# Recognition of a PIN-family toxin by an antibody Fv

The target was a putative toxin-antitoxin system toxin component of the PIN family: MRIFLDTNVLASALGTRGLCEDVLRETLASHELIISKALLRELERVLVKKFKVPTAIVDNAIAFLKQASTEANHKSSMKIPIHDKDDIIILSDAIEGNTGLFVTGDKELLELKKIDKMKVLSPREYWNYLKKR

The starting Fv, with heavy (HC) and light (LC) chains each numbered sequentially, was: VH: EVQLVESGGGLVQPGGSLRLSCAASGFTFDDSLMHWVRQAPGKGLEWVAGIYTASDNTYYADSVKGRFTISADTSKNTAYLQMNSLRAEDTAVYYCARDLNTSVPGFGYWGQGTLVTVSS VL: DIQMTQSPSSLSASVGDRVTITCRASQFVTNNALAWYQQKPGKAPKLLIYGASTLQSGVPSRFSGSGSGTDFTLTISSLQPEDFATYYCQQFLFYAWTFGQGTKVEIK

Backbone model:
Amino acid sequence: MRIFLDTNVLASALGTRGLCEDVLRETLASHELIISKALLRELERVLVKKFKVPTAIVDNAIAFLKQASTEANHKSSMKIPIHDKDDIIILSDAIEGNTGLFVTGDKELLELKKIDKMKVLSPREYWNYLKKR
Amino acid sequence: EVQLVESGGGLVQPGGSLRLSCAASGFTFDDSLMHWVRQAPGKGLEWVAGIYTASDNTYYADSVKGRFTISADTSKNTAYLQMNSLRAEDTAVYYCARDLNTSVPGFGYWGQGTLVTVSS
Amino acid sequence: DIQMTQSPSSLSASVGDRVTITCRASQFVTNNALAWYQQKPGKAPKLLIYGASTLQSGVPSRFSGSGSGTDFTLTISSLQPEDFATYYCQQFLFYAWTFGQGTKVEIK
Repeated sequence: MRIFLDTNVLASALGTRGLCEDVLRETLASHELIISKALLRELERVLVKKFKVPTAIVDNAIAFLKQASTEANHKSSMKIPIHDKDDIIILSDAIEGNTGLFVTGDKELLELKKIDKMKVLSPREYWNYLKKR
Repeated sequence: EVQLVESGGGLVQPGGSLRLSCAASGFTFDDSLMHWVRQAPGKGLEWVAGIYTASDNTYYADSVKGRFTISADTSKNTAYLQMNSLRAEDTAVYYCARDLNTSVPGFGYWGQGTLVTVSS
Repeated sequence: DIQMTQSPSSLSASVGDRVTITCRASQFVTNNALAWYQQKPGKAPKLLIYGASTLQSGVPSRFSGSGSGTDFTLTISSLQPEDFATYYCQQFLFYAWTFGQGTKVEIK
């Protein structure tokens, strides 16, 4: 399955212990993680500014994700009925990558439930999928 | 110029507690990635814990998680390692170390070490 | 967690010999996350190389580091009497710092 984890899910997985860390580890073990340049740029900013992670650790994390993941970048923006332009960019990248599951904690994105073939799941919903309840 | 001086080592019984200190000078302590590294007698180096003093982010080796707590007091330029529930395998020389800087990993500065012996 | 395996565990060499020590990671390691240390008996470790190949200030040019990915090498081009020590590689990934088990270099 091709999985796209949004910026905040990745930042939590790399910056804290908990569900998001487990989600990332299992995704890398059993599935294909999809990333984009826009995602990684935003992730770097969040880790530095919000999580106050040292630059060496941020650079190492970005380099690792590039190595462990498949990169996809959209060529044209999708028409998606949401307010945030940055979210439209990230969702367009995920669609370009033929993503099956898009994982986010953002309530506006979760209300979409599905964009084309791509399902939108919370981290908890995705964890339940990974455990095959 | 840069100096790291460990203290607080000694003999302690299994199940006991000990607090190590690392007094730092000659660099900007409040934006530093500080570490504890231990070496059991005749064995290799084992990273134990780290702290980024600017944010109080802490990191632990699995072998000490839940038993040891790293902390820092920027007003005293000192890092600490609180060691609880000590076991015989925690016997080691404990070094304080610092990365060259927060952008370039590599423990460029080391203290002389302080010996912790856990024995009945 | 990532495992770092050094080879050989020990070696004997003569002054003037070329010495090569290898470090293998259980998974990919970025070059900016790889360092080498020297430790003499009874002393704290000393940083030799960071970023896989950059010499620390004050380290003699006979030391060099190379490699990428999972395989890294420390080379001493002409062994000197003061190079009798134990050498460690080190990496970090996702807030975990890991040393190799060490390579002891003895004078023959």

All structures and outcomes described here were computed, not measured.

## 1. HC p.Thr53Pro and p.Thr102Ser

The first candidate combined HC p.Thr53Pro and p.Thr102Ser, and its modelled interaction was weaker than that of the starting design, which remained the template. HC Thr53 had made no consistent target contact, while HC Thr102 had shared a main-chain hydrogen bond with target Ala56. The candidate could not be placed reliably, and neither change could be singled out.

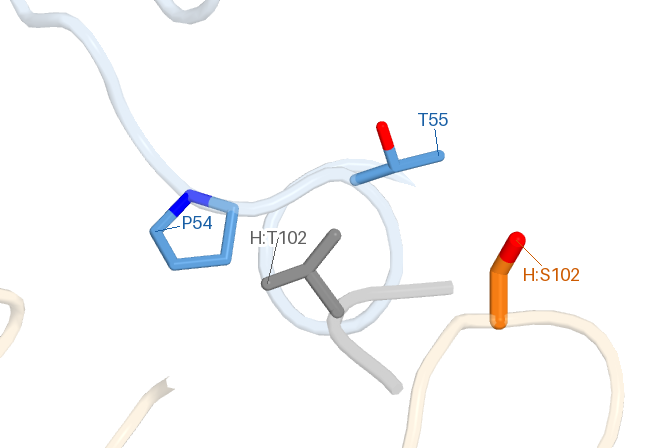
HC p.Thr102Ser is overlaid on the template's pose near target Pro54 and Thr55, with the old side chain gray, the new one orange and target residues blue. Each close-up shows one of several predicted models, with close polar atoms joined by dashes; a bond that most other predictions lack is treated as absent in the text.

## 2. HC p.Tyr52Lys and LC p.Phe28Trp

Pairing HC p.Tyr52Lys with LC p.Phe28Trp had a strongly negative predicted effect. HC Tyr52, in CDR-H2, had rested against target Lys52 and Pro54, and LC Phe28, in CDR-L1, against target Gln67. No dependable binding geometry emerged, and either change could have been responsible.

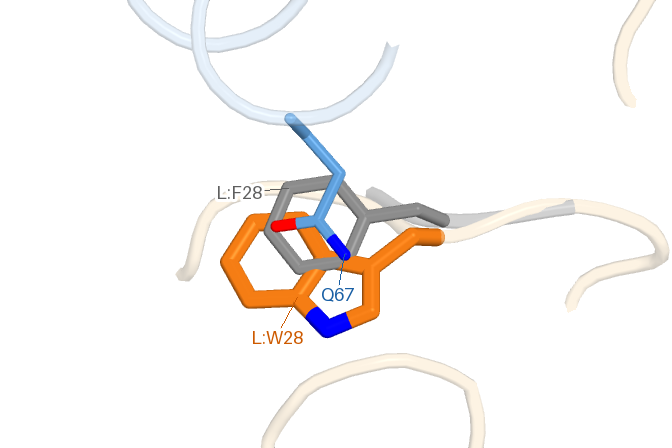
LC p.Phe28Trp is overlaid on the template's pose beside target Gln67.

## 3. HC p.Tyr59Leu

With HC p.Tyr59Leu, the modelled interaction weakened. The CDR-H2 tyrosine had covered target Ile57, whereas the leucine candidate's placement was uncertain. Although hydrophobic, leucine may have lacked the reach and flat face of the ring.

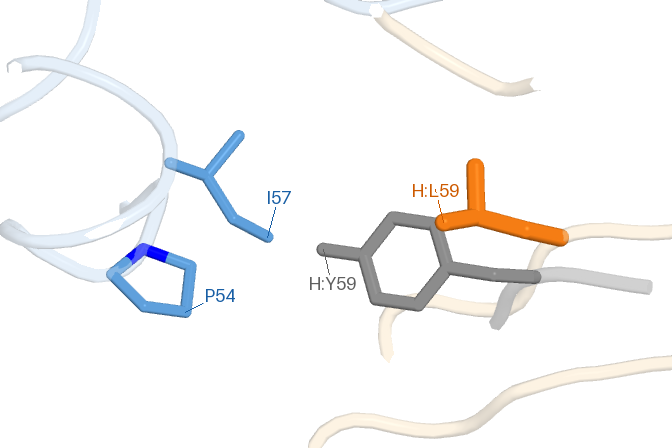
HC p.Tyr59Leu is shown with target Pro54 and Ile57.

## 4. HC p.Tyr52Lys

On its own, HC p.Tyr52Lys made the modelled interaction much weaker, enough to account for candidate 2. The pose was again unresolved. Lysine removed the ring lying against target Pro54 and probably brought a positive charge close to target Lys52.

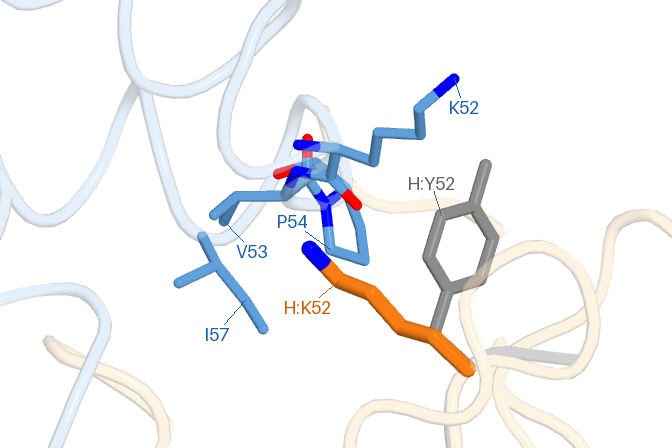
HC p.Tyr52Lys is overlaid on the template's pose among target Lys52, Val53, Pro54 and Ile57.

## 5. LC p.Thr30Gly

The predicted effect of LC p.Thr30Gly was roughly neutral, and the template stayed. Threonine had hydrogen-bonded to target Asn60 and touched Ala63; glycine only grazed Phe64 and Gln67. LC Phe92 also lost target Ile57. New contacts may have compensated, joining HC Leu33 to target Ile57, LC Phe28 to Ala68 and the LC Asn31 backbone to Gln67.

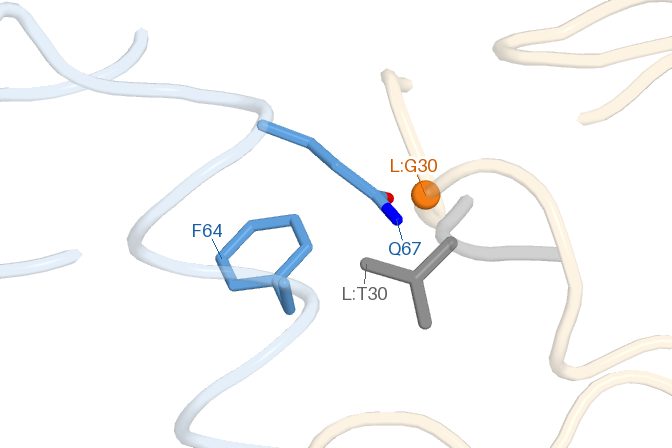
LC p.Thr30Gly is shown near target Phe64 and Gln67, with the old binder overlaid on the new pose.

## 6. LC p.Ala33Gly

LC p.Ala33Gly strengthened the modelled interaction, and this candidate became the template. Both residues merely brushed target Asn60. However, LC Asn32 now lay against Asn60 and hydrogen-bonded to it, and the LC Phe94 backbone gained a bond to it too. Removing a methyl group plausibly gave CDR-L1 room or flexibility to settle around this amide.

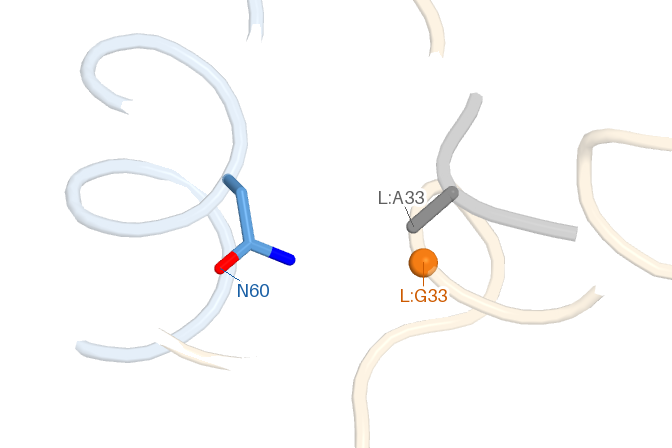
LC p.Ala33Gly is shown beside target Asn60.

## 7. LC p.Phe28Asn

LC p.Phe28Asn left the modelled interaction about the same and was not kept. In this template the phenylalanine only skimmed target Phe64 and Gln67, as did the asparagine, suggesting that the ring contributed little.

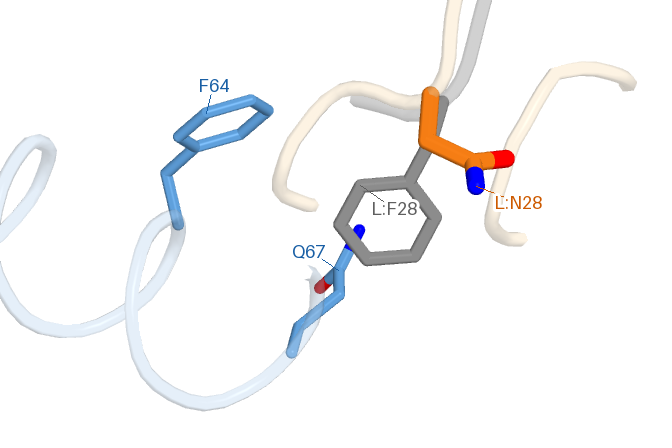
LC p.Phe28Asn is shown with target Phe64 and Gln67.

## 8. LC p.Phe92Ile

A strongly negative predicted effect followed LC p.Phe92Ile. This CDR-L3 phenylalanine had nestled against target Ala56, Ile57 and Asn60, with its backbone hydrogen-bonded to Asn60. The candidate had no reliable pose, perhaps because a side chain branching beside the backbone fitted poorly where a flat ring had been.

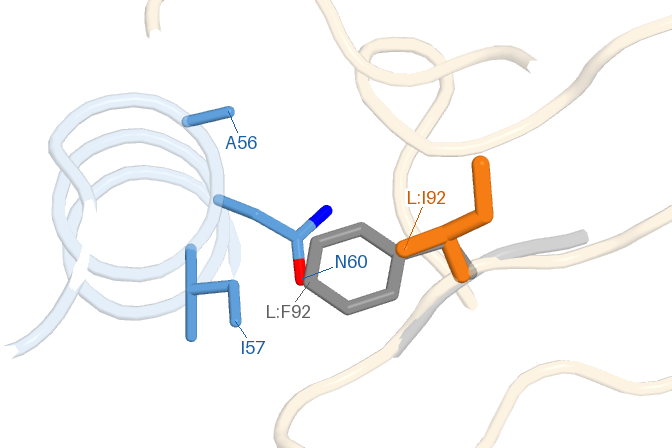
LC p.Phe92Ile is shown with target Ala56, Ile57 and Asn60.

## 9. HC p.Tyr52Phe and LC p.Phe92Leu

When HC p.Tyr52Phe accompanied LC p.Phe92Leu, the modelled interaction became far weaker. The pair removed a hydroxyl from the ring on target Pro54 and replaced the ring beside Ala56, Ile57 and Asn60. Placement was uncertain. Candidate 8 cast suspicion on the LC change, but neither was tested alone.

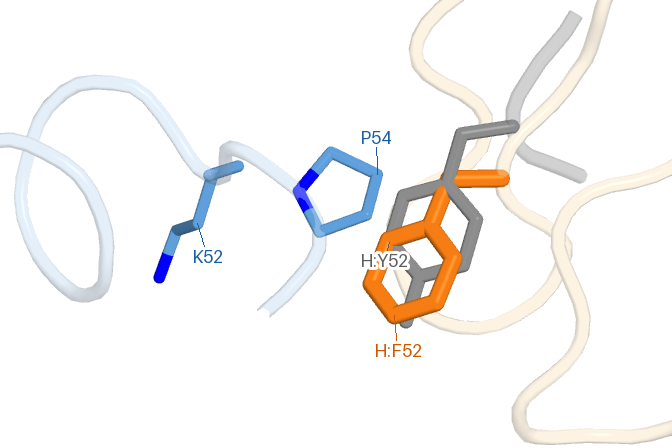
HC p.Tyr52Phe is shown with target Lys52 and Pro54.

## 10. HC p.Pro105Ser

For HC p.Pro105Ser the predicted effect was positive, and the change joined the template. Proline had sat against target Ala56, which serine scarcely reached, but HC Asn101 gained hydrogen bonds to the backbone of target Thr55 and Ala56. Releasing proline's constraint may have let CDR-H3 adjust to the target helix.

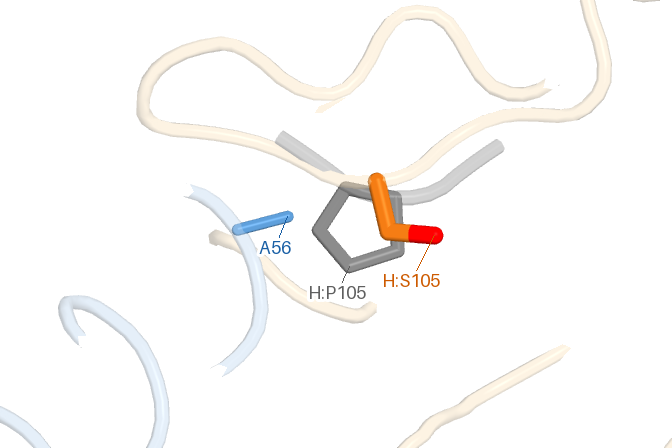
HC p.Pro105Ser is shown beside target Ala56.

## 11. LC p.Leu93Asn

The modelled interaction grew weaker with LC p.Leu93Asn. Leucine, in CDR-L3, had leaned on target Phe64; asparagine lost that contact and only brushed Asn60. A polar amide was probably a poor partner for the aromatic surface.

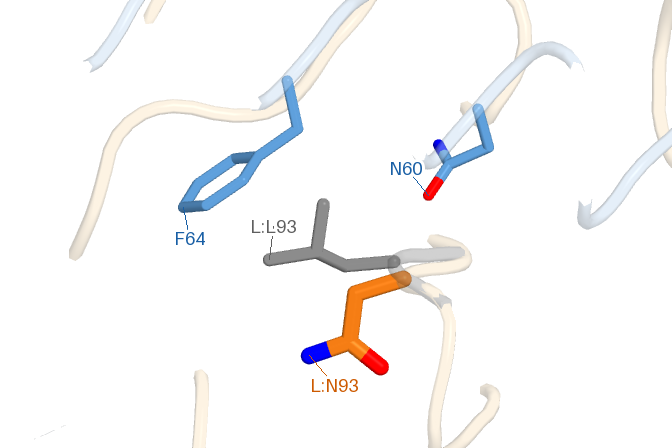
LC p.Leu93Asn is shown with target Asn60 and Phe64.

## 12. HC p.Ser55Thr

HC p.Ser55Thr had a negative predicted effect. Both residues touched target Lys52, but only serine hydrogen-bonded to its backbone. The added methyl group may have kept the hydroxyl from pointing toward this target loop.

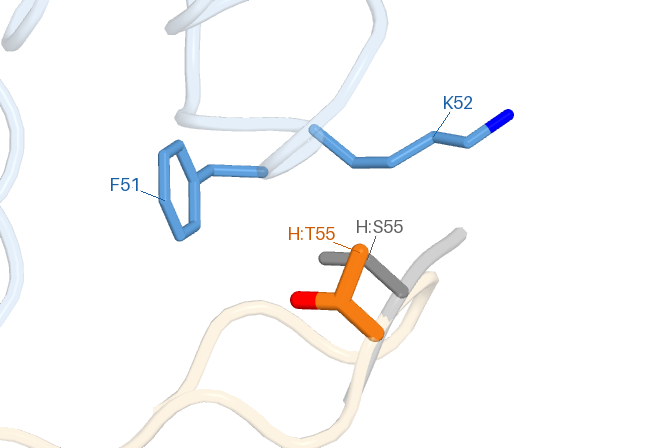
HC p.Ser55Thr is shown with target Phe51 and Lys52.

## 13. LC p.Leu93Ser

Introducing LC p.Leu93Ser weakened the modelled interaction. Like asparagine, serine gave up target Phe64 and barely reached Asn60. LC Asn32 and the LC Phe94 backbone also lost their bonds to Asn60. Both polar replacements pointed to a need for hydrophobic bulk here.

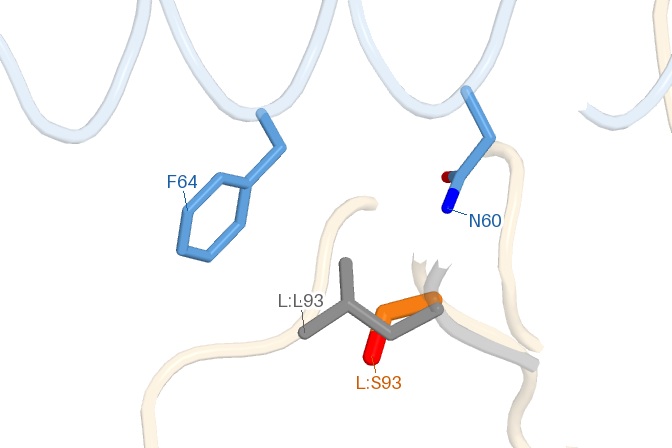
LC p.Leu93Ser is shown with target Asn60 and Phe64.

## 14. LC p.Phe92Ser

The predicted effect was negative for LC p.Phe92Ser, though less so than for isoleucine. Serine kept the backbone bond to target Asn60 but lost the ring's packing. LC Thr30 moved against Asn60, while LC Asn32 and Phe94 lost their bonds to it. The ring's shape seemed to matter more than hydrophobicity alone.

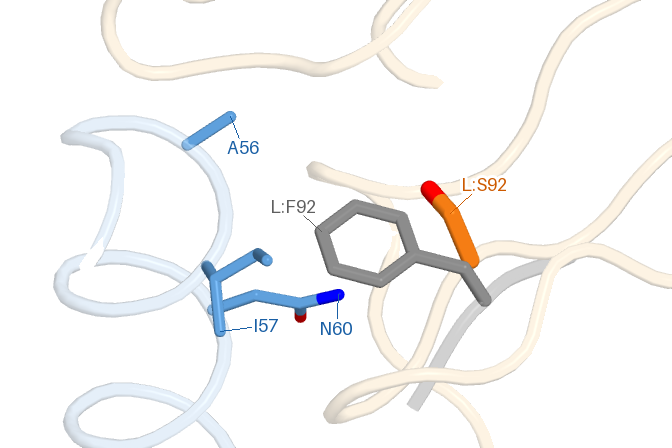
LC p.Phe92Ser is shown with target Ala56, Ile57 and Asn60.

## 15. HC p.Leu33Trp and LC p.Phe28Trp

Together, HC p.Leu33Trp and LC p.Phe28Trp greatly weakened the modelled interaction. HC Leu33, in CDR-H1, had contacted target Pro54, while LC Phe28 had skimmed Phe64 and Gln67. No trustworthy pose remained. Either bulky indole could have crowded the interface.

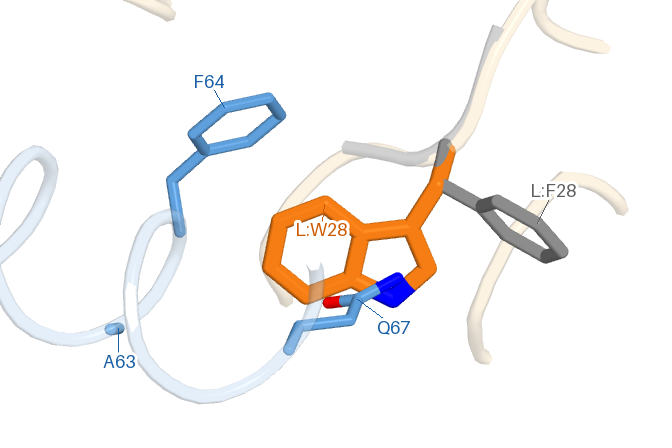
LC p.Phe28Trp is overlaid on the template's pose near target Ala63, Phe64 and Gln67.

## 16. HC p.Ser103Ile

HC p.Ser103Ile proved strongly negative in its predicted effect. The CDR-H3 serine had only grazed target Thr55 and Asp59, and the candidate could not be positioned reliably. Such light contacts did not explain the loss, though isoleucine may have distorted the loop or suited these polar neighbors poorly.

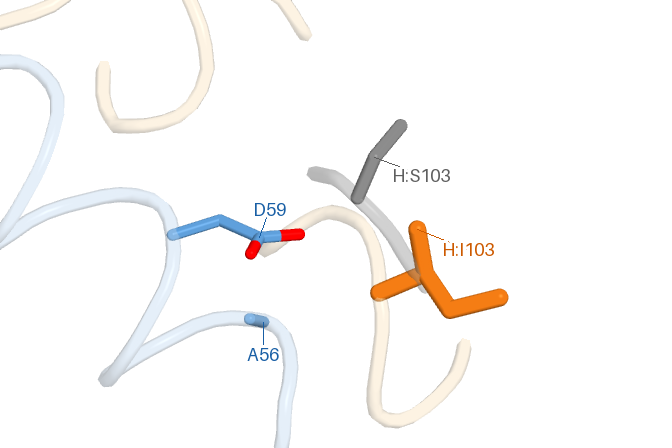
HC p.Ser103Ile is shown with target Ala56 and Asp59.

## 17. HC p.Ser105Leu and LC p.Phe94Leu

Combining HC p.Ser105Leu with LC p.Phe94Leu gave a stronger modelled interaction, and both were kept. HC Leu105 pressed against target Ala56 and Asn60, where serine had hardly reached Ala56. LC Leu94 preserved phenylalanine's contacts with target Leu14, Ala61 and Phe64 and its backbone bond to Asn60.

HC Leu33 gained contact with target Ile57, and LC Asn32 and Tyr95 bonded to the backbone of target Ala56 and Ala13, respectively. HC Asn101 lost both bonds gained in candidate 10, and LC Phe92 left Ala56. Closer packing may have outweighed these losses, but neither change could be credited alone.

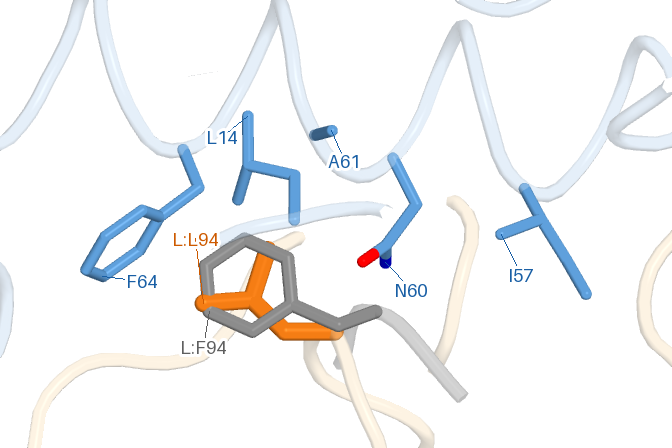
LC p.Phe94Leu is shown among target Leu14, Ile57, Asn60, Ala61 and Phe64.

## The resulting design

Candidate 17 was the best overall, with a confidently modelled interaction far stronger than the starting design's. It carried LC p.Ala33Gly, LC p.Phe94Leu and HC p.Pro105Leu, the last reached by way of serine.

Its sequence was: VH: EVQLVESGGGLVQPGGSLRLSCAASGFTFDDSLMHWVRQAPGKGLEWVAGIYTASDNTYYADSVKGRFTISADTSKNTAYLQMNSLRAEDTAVYYCARDLNTSVLGFGYWGQGTLVTVSS VL: DIQMTQSPSSLSASVGDRVTITCRASQFVTNNGLAWYQQKPGKAPKLLIYGASTLQSGVPSRFSGSGSGTDFTLTISSLQPEDFATYYCQQFLLYAWTFGQGTKVEIK

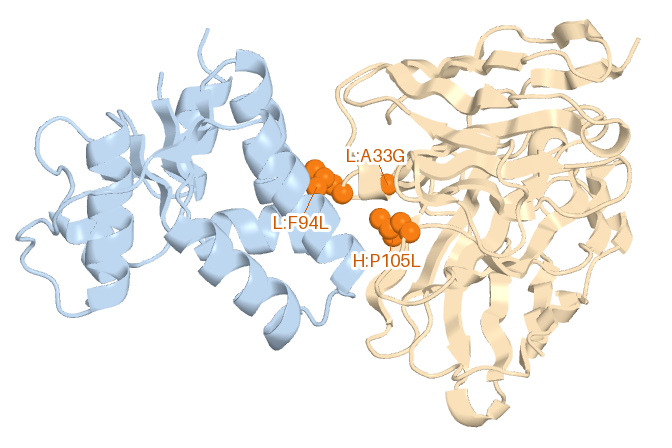
The final complex is shown with the target pale blue, the binder pale orange and side chains differing from the start as orange spheres.

## What the predictions favored

The predictions favored hydrophobic cover along the target helix bearing Ala56, Ile57 and Phe64, together with hydrogen bonds to its Asn60. Aromatic rings were preferred at HC 59 and LC 92, against target Ile57, and leucine at LC 93, against Phe64. Leucines at HC 105 and LC 94 were favored as a pair. Glycine at LC 33 appeared to help LC Asn32 and the CDR-L3 backbone engage Asn60.

At the adjoining target loop, the preferred partners were HC Tyr52 against Pro54 and the small hydroxyl of HC Ser55 at the Lys52 backbone. LC 28 tolerated asparagine, and LC 30 glycine.

The changes to avoid were lysine at HC 52, leucine at HC 59, polar residues at LC 93, and branched replacements for HC Ser55 and Ser103. Every candidate that replaced LC Phe92 or added tryptophan was also predicted to bind more weakly, although tryptophan was never tested alone.